# Nanobody design against a tyrosine phosphatase domain protein

The starting design was a nanobody (VHH) of 121 residues, modelled against a tyrosine specific protein phosphatases domain-containing protein from Pseudonocardiaceae.

Target sequence: MQKPTTYPIHHNFPGHLSTMPRPSGGAALTADLTSLRARGTDILVSALTEREQQDLHLTAEATTATEAGLEFHAIPIGDFGIPNRDEITPTLTHLLDRLHGGAHVVVHCWAGIGRSSLLAASLLVMDGVAPTTAWQLITDARGVTVPETNEQRAWVDPFHVKHD

Starting nanobody: QVQLVESGGGLVQPGGSLRLSCAASGIIFSLSGTGWYRQAPGKQRELVARSNIYGTIYYADSVKGRFTISRDNDKSTVYLQMNSLKPEDTAVYYCNIDSFSIFDGPNYDSWGQGTQVTVSS

Predicted structure:
């Protein structure tokens, strides 16, 4: 099984959406990101905080991803936490557009369970998937119940339906 | 090589207590995130409690106030103290230790074999 391990979510995007645990840091980072690109990943998204990137030796992740041919986005979210909606909605909209255009998007955090599934669920819900269904699709892919917290679960609901 | 050995499960009556242990070897334990998950028949594994490397702890709502996660770095052991047990706590309990490794690539889904907890009337 090739590392890093990705967990593809079964949904009818023209592209492909997966979650992933963190890549290897330090000297092993280039090999991991080259492997992702070779397997067809176009876009890598990190939900790690700056402190986590430092501790995991991932401070070169953005530069290394670009050198490997990946588009890279950082959406830092505190562990067990949620992001600011206004701050990240433009990035989520861009990612959804890329998924509709056929791109393969991988979203990671530390373990690929909580924060990465929050972002993946947001993209599914923005694409019209009901929140309960979105969480089940990601849970089926990952093999453990997602997200980690009730606050994370509730956070995606406003993307689903807007009423006048 | 990471090895995880869970123990402490068993059969207990409602309202009873159990203490689960998970002994780890082959890792730098003090630098690892630790957690407990459980899996009831026909269900996916779900988070019970997790402690990250920064000491932040999360408990699932269903166990908050009844369960306590802790660790002993000298013994490389993770604990789950389970009090006021209910029949819905019946499951196989797994410890999870997120190993910090630069050389082996991403290997952060280290699981033990699990230990059965049965709460019956």
């Amino acid at each position: 099984m090739q590392k890093p391990t990705t967990y593809p979510i079964h949904h009818n995007f023209p592209g492909h959406l997966s979650t992933m645990p963190r890549p290897s840091g330090g000297a092993a980072l280039t090999a991991d990101l080259t492997s992702l690109r070779a397997r067809g990943t176009d876009i890598l998204v990190s939900a790690l905080t700056e402190r986590e990137q430092q501790d995991l030796h991932l401070t070169a992740e953005a530069t290394t991803a670009t050198e490997a041919g990946l588009e890279f986005h950082a959406i830092p979210i505190g562990d067990f936490g949620i992001p600011n909606r206004d701050e990240i909605t433009p990035t989520l909209t861009h990612l959804l557009d890329r998924l509709h255009g056929g791109a393969h998007v991988v979203v990671h955090c530390w373990a690929g369970i909580g924060r990465s599934s929050l972002l993946a669920a947001s993209l599914l819900v923005m694409d019209g998937v009901a929140p309960t269904t979105a969480w089940q699709l990601i849970t089926d892919a990952r093999g453990v119940t997602v997200p980690e917290t009730n606050e994370q679960r509730a956070w995606v609901d406003p993307f689903h339906v807007k009423h006048d | 090589q990471v090895q995880l050995v869970e123990s402490g499960g068993g059969l207990v009556q409602p309202g009873g207590s159990l203490r689960l242990s998970c002994a780890a070897s082959g890792i730098i334990f003090s630098l690892s995130g630790t957690g407990w998950y459980r899996q009831a028949p026909g269900k996916q594994r779900e988070l019970v409690a997790r402690s990250n490397i920064y000491g932040t702890i999360y408990y699932a709502d269903s166990v908050k106030g009844r369960f306590t996660i802790s660790r002993d770095n000298d013994k490389s052991t993770v604990y789950l103290q389970m009090n006021s047990l209910k029949p819905e706590d019946t499951a196989v309990y797994y410890c999870n230790i997120d190993s910090f490794s630069i050389f082996d690539g991403p290997n952060y889904d280290s699981w033990g074999q699990g230990t059965q907890v049965t709460v019956s009337s």

Numbering is sequential along each chain and follows no antibody scheme. All structures and outcomes came from computation, not from experiment.

The nanobody sat mostly on target loops. In its CDR2, Arg50 formed salt bridges with target Asp79 and Glu148, and joined Thr56 and Tyr58 around target Phe80, while Tyr54 lay against a target helix. CDR3 reached target Arg22 through Asp98, Ser99 and Tyr108. The framework also took part, with Arg45 hydrogen bonded backbone to backbone with target Thr145.

Each trial edited the best design so far, called the incumbent, and was compared with it.

## 1. Y54D+Y58F

The CDR2 edits Y54D+Y58F were computed to be strongly unfavorable. Binder Tyr54 had rested against target Arg51, Glu52 and Asp55, and binder Tyr58 against target Phe80, Glu148 and Thr149. The variant could not be placed reliably, so repulsion between the new aspartate and the helix's acidic residues is only a possible explanation.

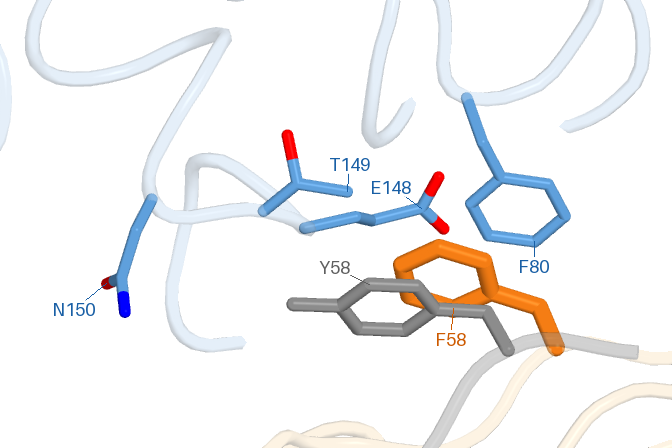
Y58F beside target Phe80, Glu148 and Thr149, with the old side chain gray, the new one orange and target residues blue. These views use one predicted model apiece and draw its polar contacts as dashes; the text goes by what most predictions agree on, which may be fewer bonds.

## 2. N52Q+F100W

N52Q+F100W also ranked far worse. In CDR2, Asn52 had hydrogen bonded to target Asp79, and in CDR3, Phe100 had touched target Asp55 and Leu56. Both replacements were similar in chemistry but larger and may have crowded these sites, though there was no dependable model to inspect.

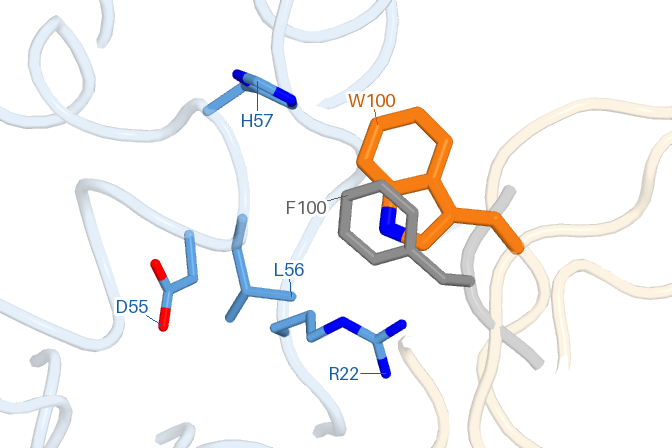
F100W with target Arg22, Asp55, Leu56 and His57.

## 3. T56P+Y108R

A large predicted loss followed T56P+Y108R. Binder Thr56 had met target Phe80, and binder Tyr108 had covered target Pro21 and Arg22. The new arrangement was uncertain. Proline might have distorted CDR2, or the added arginine might have been repelled by Arg22.

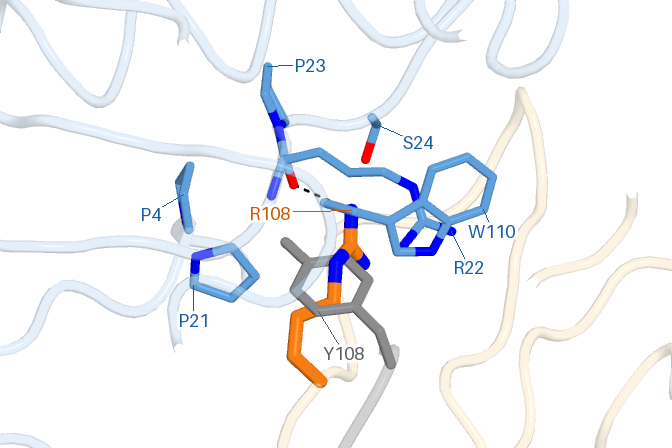
Y108R near target Pro21, Arg22, Pro23 and Ser24.

## 4. G33L+S99G

G33L+S99G ranked better and became the incumbent. In CDR1, Gly33 had made no lasting contact, whereas Leu33 laid a hydrophobic side chain against target Trp110. In CDR3, Gly99 kept the backbone hydrogen bond to target Arg22, which required no side chain.

Elsewhere, binder Ile53 reached target Asp55 and binder Tyr108 bonded to the backbone of target Ser24, while binder Asp98 and Asp104 let go of target Trp110 and Lys3, respectively. Covering the tryptophan with leucine plausibly helped, but neither edit was tested alone.

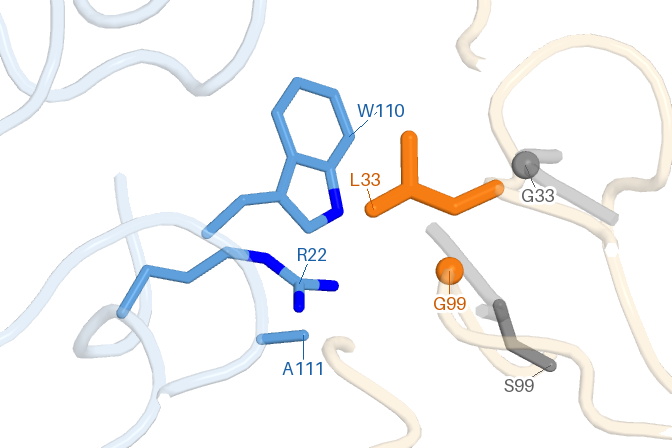
G33L and S99G with target Arg22, Trp110 and Ala111.

## 5. I53F+Y108D

I53F+Y108D was computed to be unfavorable. Binder Phe53 touched target Asp55 and Trp110, as isoleucine had. Binder Asp108, however, kept neither the tyrosine's packing against target Pro21 and Arg22 nor its hydrogen bonds to the target backbone. Binder Gly99 and Pro106 also lost their hold on that loop, suggesting a wider loosening of CDR3.

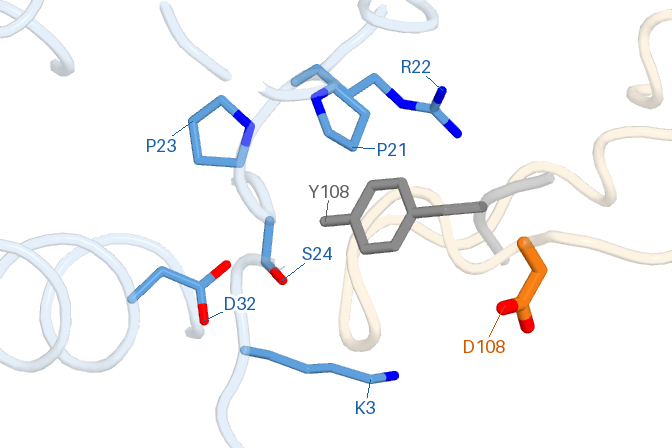
Y108D beside the target stretch from Pro21 to Ser24.

## 6. Y54G+Y108F

The pair Y54G+Y108F gave a predicted loss. Glycine at binder position 54 gave up the contacts with the target helix, including a hydrogen bond to Asp55, and nearby binder Asn52 lost its bond to target Asp79. Binder Phe108 was left with only a backbone hydrogen bond to target Arg22. Either edit could have been responsible.

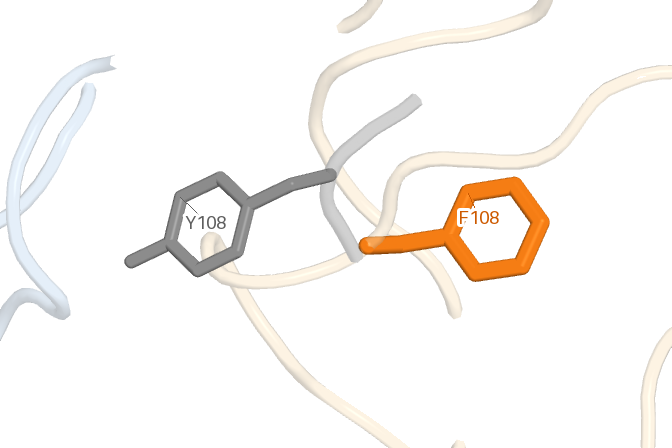
Y108F, with the old binder laid onto the new pose and no target residue near enough to draw.

## 7. Y58K+Y108V

Y58K+Y108V ranked about level with the incumbent and was not adopted. Binder Lys58 still lay along target Phe80 and Thr149, presumably using its aliphatic stem, while binder Val108 only grazed target Arg22. New contacts may have compensated, including a hydrogen bond from binder Asn107 to the Arg22 backbone. In this combination, Tyr108 was dispensable.

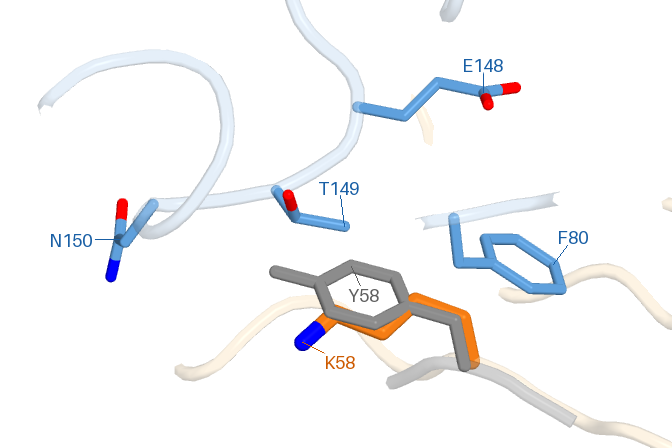
Y58K among target Phe80, Glu148, Thr149 and Asn150.

## 8. R50W+D109E

With R50W+D109E, the design ranked far worse. In the incumbent, binder Arg50 had paired with target Asp79 and Glu148, and binder Asp109 in CDR3 with target Arg142. No trustworthy placement emerged for the variant. Glutamate preserved the charge at 109, so the bulky, neutral tryptophan at 50 is the likelier cause.

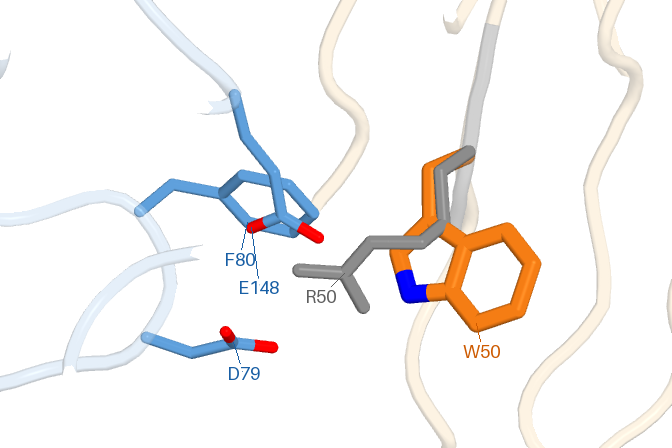
R50W with target Asp79, Phe80 and Glu148.

## 9. R50Y+D109S

R50Y+D109S brought a large predicted loss. Binder Tyr50 still touched target Phe80 but could not form salt bridges with Asp79 and Glu148, and binder Ser109 no longer engaged target Arg142. Aromatic packing apparently could not make up for losing charge pairing at both sites.

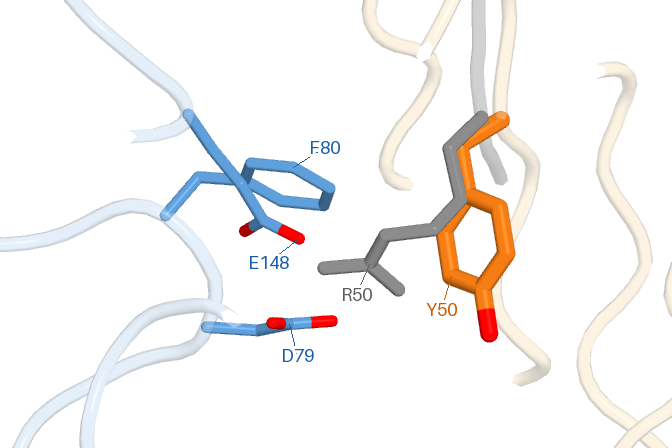
R50Y beside target Asp79, Phe80 and Glu148.

## 10. Y58N+G105L

Y58N+G105L was computed to be favorable, and both edits were carried forward. Binder Asn58 stayed against target Phe80 and traded the tyrosine's packing with target Glu148 and Thr149 for a hydrogen bond to the Glu148 backbone, a role that suits a short amide. Framework Tyr37 also gained contact with target Val144. Position 105 in CDR3 had no persistent target contact before or after, so any contribution from leucine was not explained by the contacts.

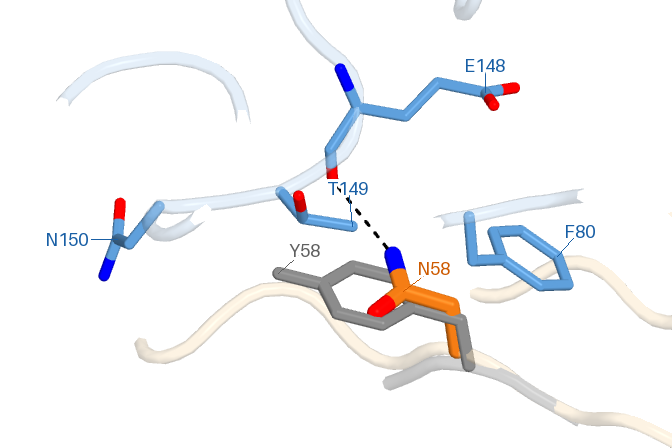
Y58N with target Phe80, Glu148, Thr149 and Asn150.

## 11. R50H+D109Y

R50H+D109Y ranked far worse than the new incumbent. Histidine at binder position 50, shorter than arginine and mostly neutral, kept contact with target Phe80 but lost the salt bridges. Binder Tyr109 offered target Arg142 a hydrogen bond in place of an opposite charge. Polarity alone seemed insufficient at one or both positions.

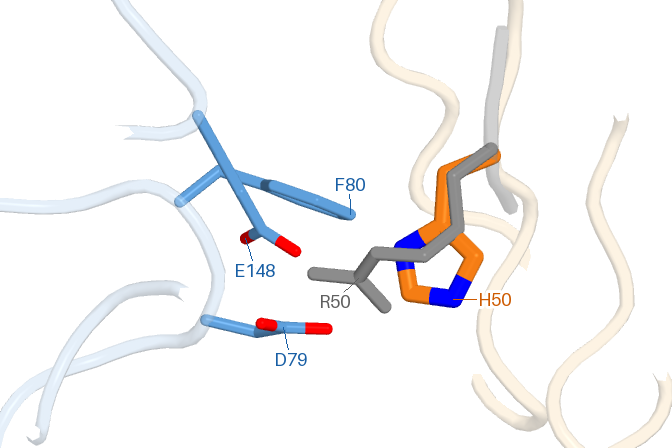
R50H near target Asp79, Phe80 and Glu148.

## 12. D98N+N107V

The CDR3 edits D98N+N107V produced a predicted gain and entered the incumbent. Binder Asp98 had formed a salt bridge with target Arg22. Asn98 instead hydrogen bonded to both Arg22 and target Trp110, added a backbone hydrogen bond with Trp110, and touched target Ala111. An amide can donate as well as accept hydrogen bonds, which may suit this site better than a carboxylate.

Binder Val107 only brushed Arg22, like the asparagine before it, and binder Tyr108 gained contact with target Pro4. The contacts pointed toward position 98, although the edits were not separated.

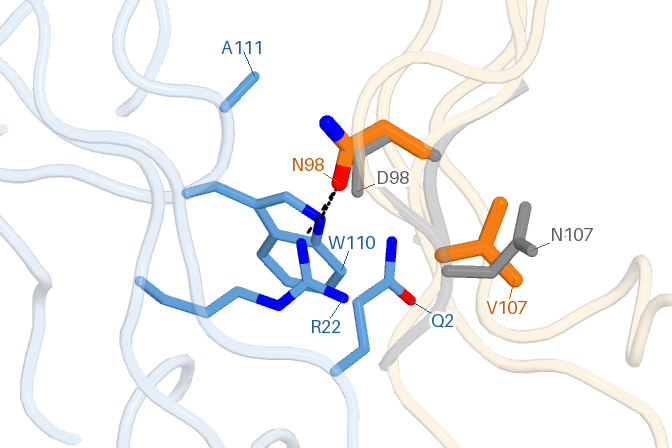
D98N and N107V with target Gln2, Arg22, Trp110 and Ala111.

## 13. V107E+Y108W

V107E+Y108W was computed to be roughly neutral, and the incumbent stayed. Binder Glu107 remained at the fringe of target Arg22, forming no salt bridge despite its charge. Binder Trp108 preserved the tyrosine's contacts with target Gln2, Pro4, Pro21 and Arg22 and added Lys3. The larger ring was accommodated without evident benefit.

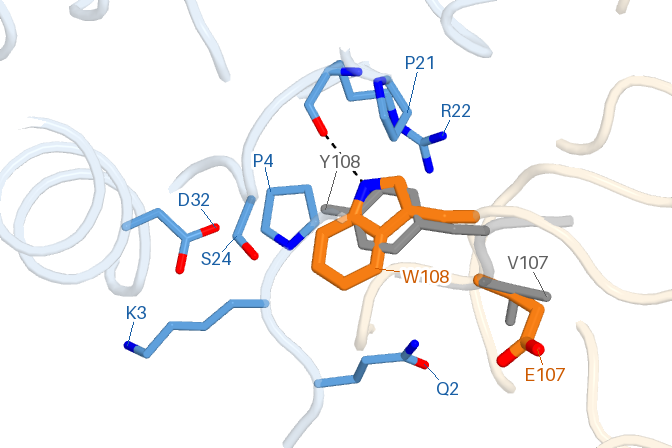
V107E and Y108W with target Gln2, Lys3, Pro4, Pro21 and Arg22.

## 14. N58Y+G99Q

For N58Y+G99Q, the predicted loss was large. The restored binder Tyr58 recovered its earlier packing and also bonded to the backbone of target Glu148. Binder Gln99, however, lost the backbone bond to target Arg22, and neighbouring Asn98 lost hydrogen bonds to target Arg22 and Trp110. Since earlier incumbents had carried Tyr58, disruption of CDR3 by glutamine is the more plausible reading.

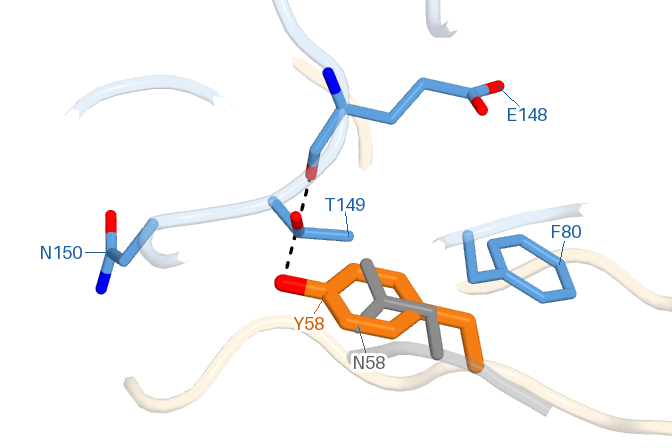
N58Y beside target Phe80, Glu148, Thr149 and Asn150.

## 15. Y54G+D109M

Y54G+D109M ranked worse. As in trial 6, binder Gly54 left target Arg51, Glu52 and Asp55 uncovered, and binder Asn52 lost its bond to target Asp79. The recurrence suggested that the tyrosine helped to seat CDR2. Binder Met109 exchanged the salt bridge with target Arg142 for hydrophobic contact with target Ile113, so the cost could not be assigned to one edit.

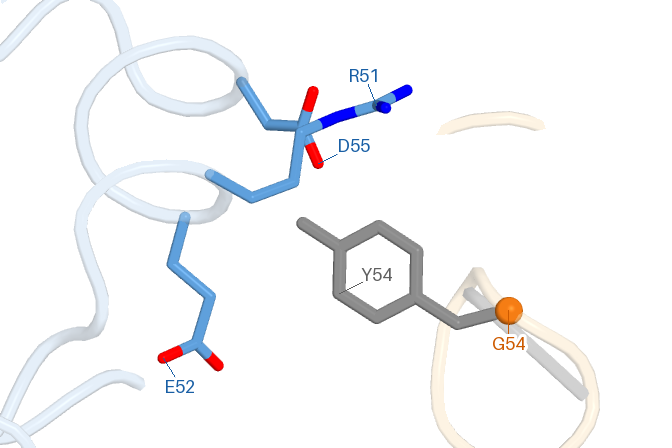
Y54G with target Arg51, Glu52 and Asp55.

## 16. R50I+N52K

R50I+N52K was computed to be highly unfavorable. Binder Ile50 retained only the contact with target Phe80. Binder Lys52 took over a salt bridge to target Asp79, but not the one to Glu148, and its charge came close to target Arg115. Binder Asn98 also lost its bonds to target Trp110. A positive charge moved along CDR2 thus appeared to be a poor substitute for Arg50.

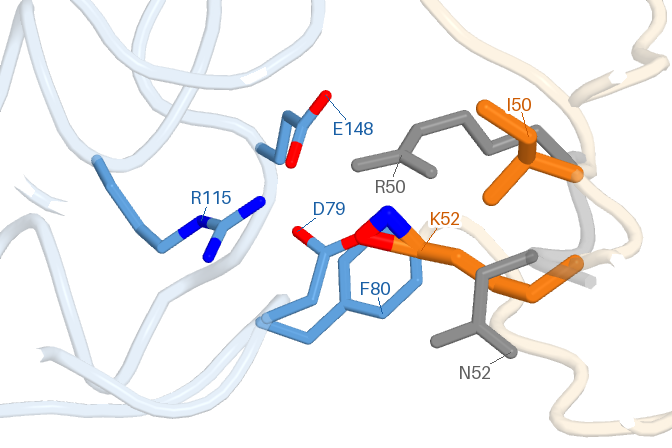
R50I and N52K with target Asp79, Phe80, Arg115 and Glu148.

## 17. I53K+G99D

The variant I53K+G99D ranked far worse. Binder Lys53 stayed on target Trp110 but lost contact with target Asp55, despite their opposite charges. Binder Asp99 scarcely reached target Arg22 and lacked glycine's backbone bond to it. Serine and glycine had supported that bond while glutamine and aspartate had not, suggesting that position 99 suited only small residues.

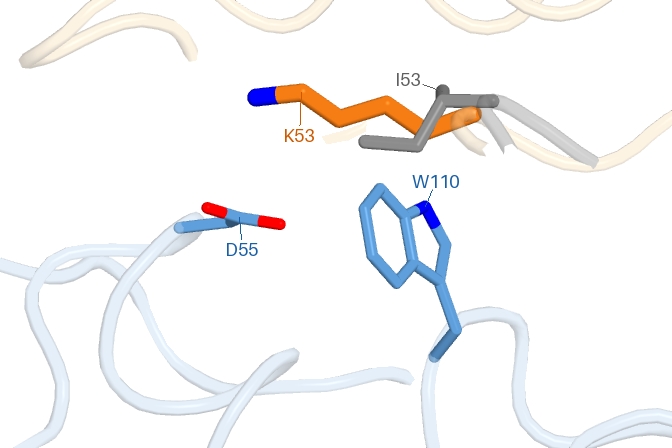
I53K with target Asp55 and Trp110.

## 18. T56S+N98K

T56S+N98K led to a large predicted loss. Binder Ser56 maintained the contact with target Phe80. Binder Lys98 still touched target Ala111, but lost the hydrogen bonds to target Arg22 and Trp110 and put a positive charge near target Arg142. The lost bonds and likely repulsion made lysine the stronger suspect.

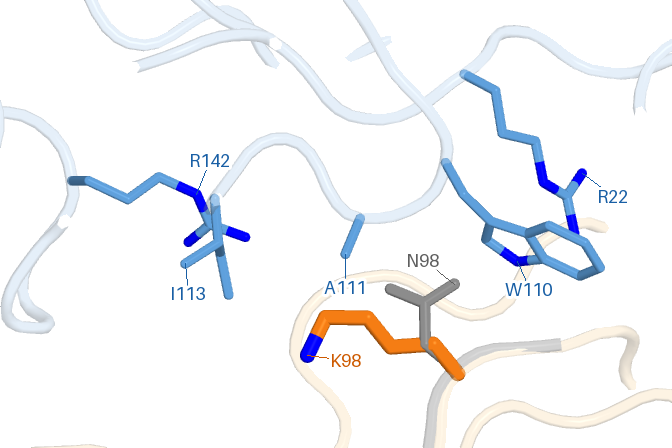
N98K among target Arg22, Trp110, Ala111 and Arg142.

## The final design and what the target favors

The best design came from trial 12. It carried G33L+Y58N+D98N+S99G+G105L+N107V, ranked far better than the start, and had a confidently predicted interface.

Final nanobody: QVQLVESGGGLVQPGGSLRLSCAASGIIFSLSLTGWYRQAPGKQRELVARSNIYGTINYADSVKGRFTISRDNDKSTVYLQMNSLKPEDTAVYYCNINGFSIFDLPVYDSWGQGTQVTVSS

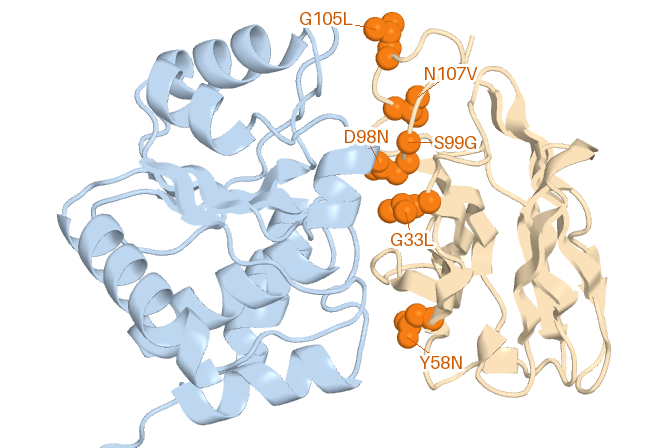
The whole final complex, with the target pale blue, the binder pale orange and side chains that differ from the start as orange spheres.

Because edits came in pairs, preferences at single positions are inferences. In the binder's CDR2, the predictions favor Arg50 bridging target Asp79 and Glu148, Asn52 bonding to Asp79, and Tyr54 covering the target helix around Asp55. Beside target Phe80, binder position 58 accepts several side chains, with asparagine in the best design. Hydrophobic binder residues at 33 and 53 cover target Trp110, while the unedited framework holds target Val144 and Thr145.

In CDR3, the predictions favor a neutral amide at 98 to link target Arg22 and Trp110, a very small residue at 99, and aspartate at 109 facing target Arg142. Tyrosine or tryptophan at binder position 108 covers target Pro21 and Arg22, though valine was tolerated in one pairing, and binder positions 105 and 107 make little direct contact.

The predictions argue against replacing the binder's Arg50 or stripping the ring from Tyr54. They also disfavor enlarging position 99, putting a charge at 108, and placing lysine at 52 or 98, where it approaches the target's own arginines.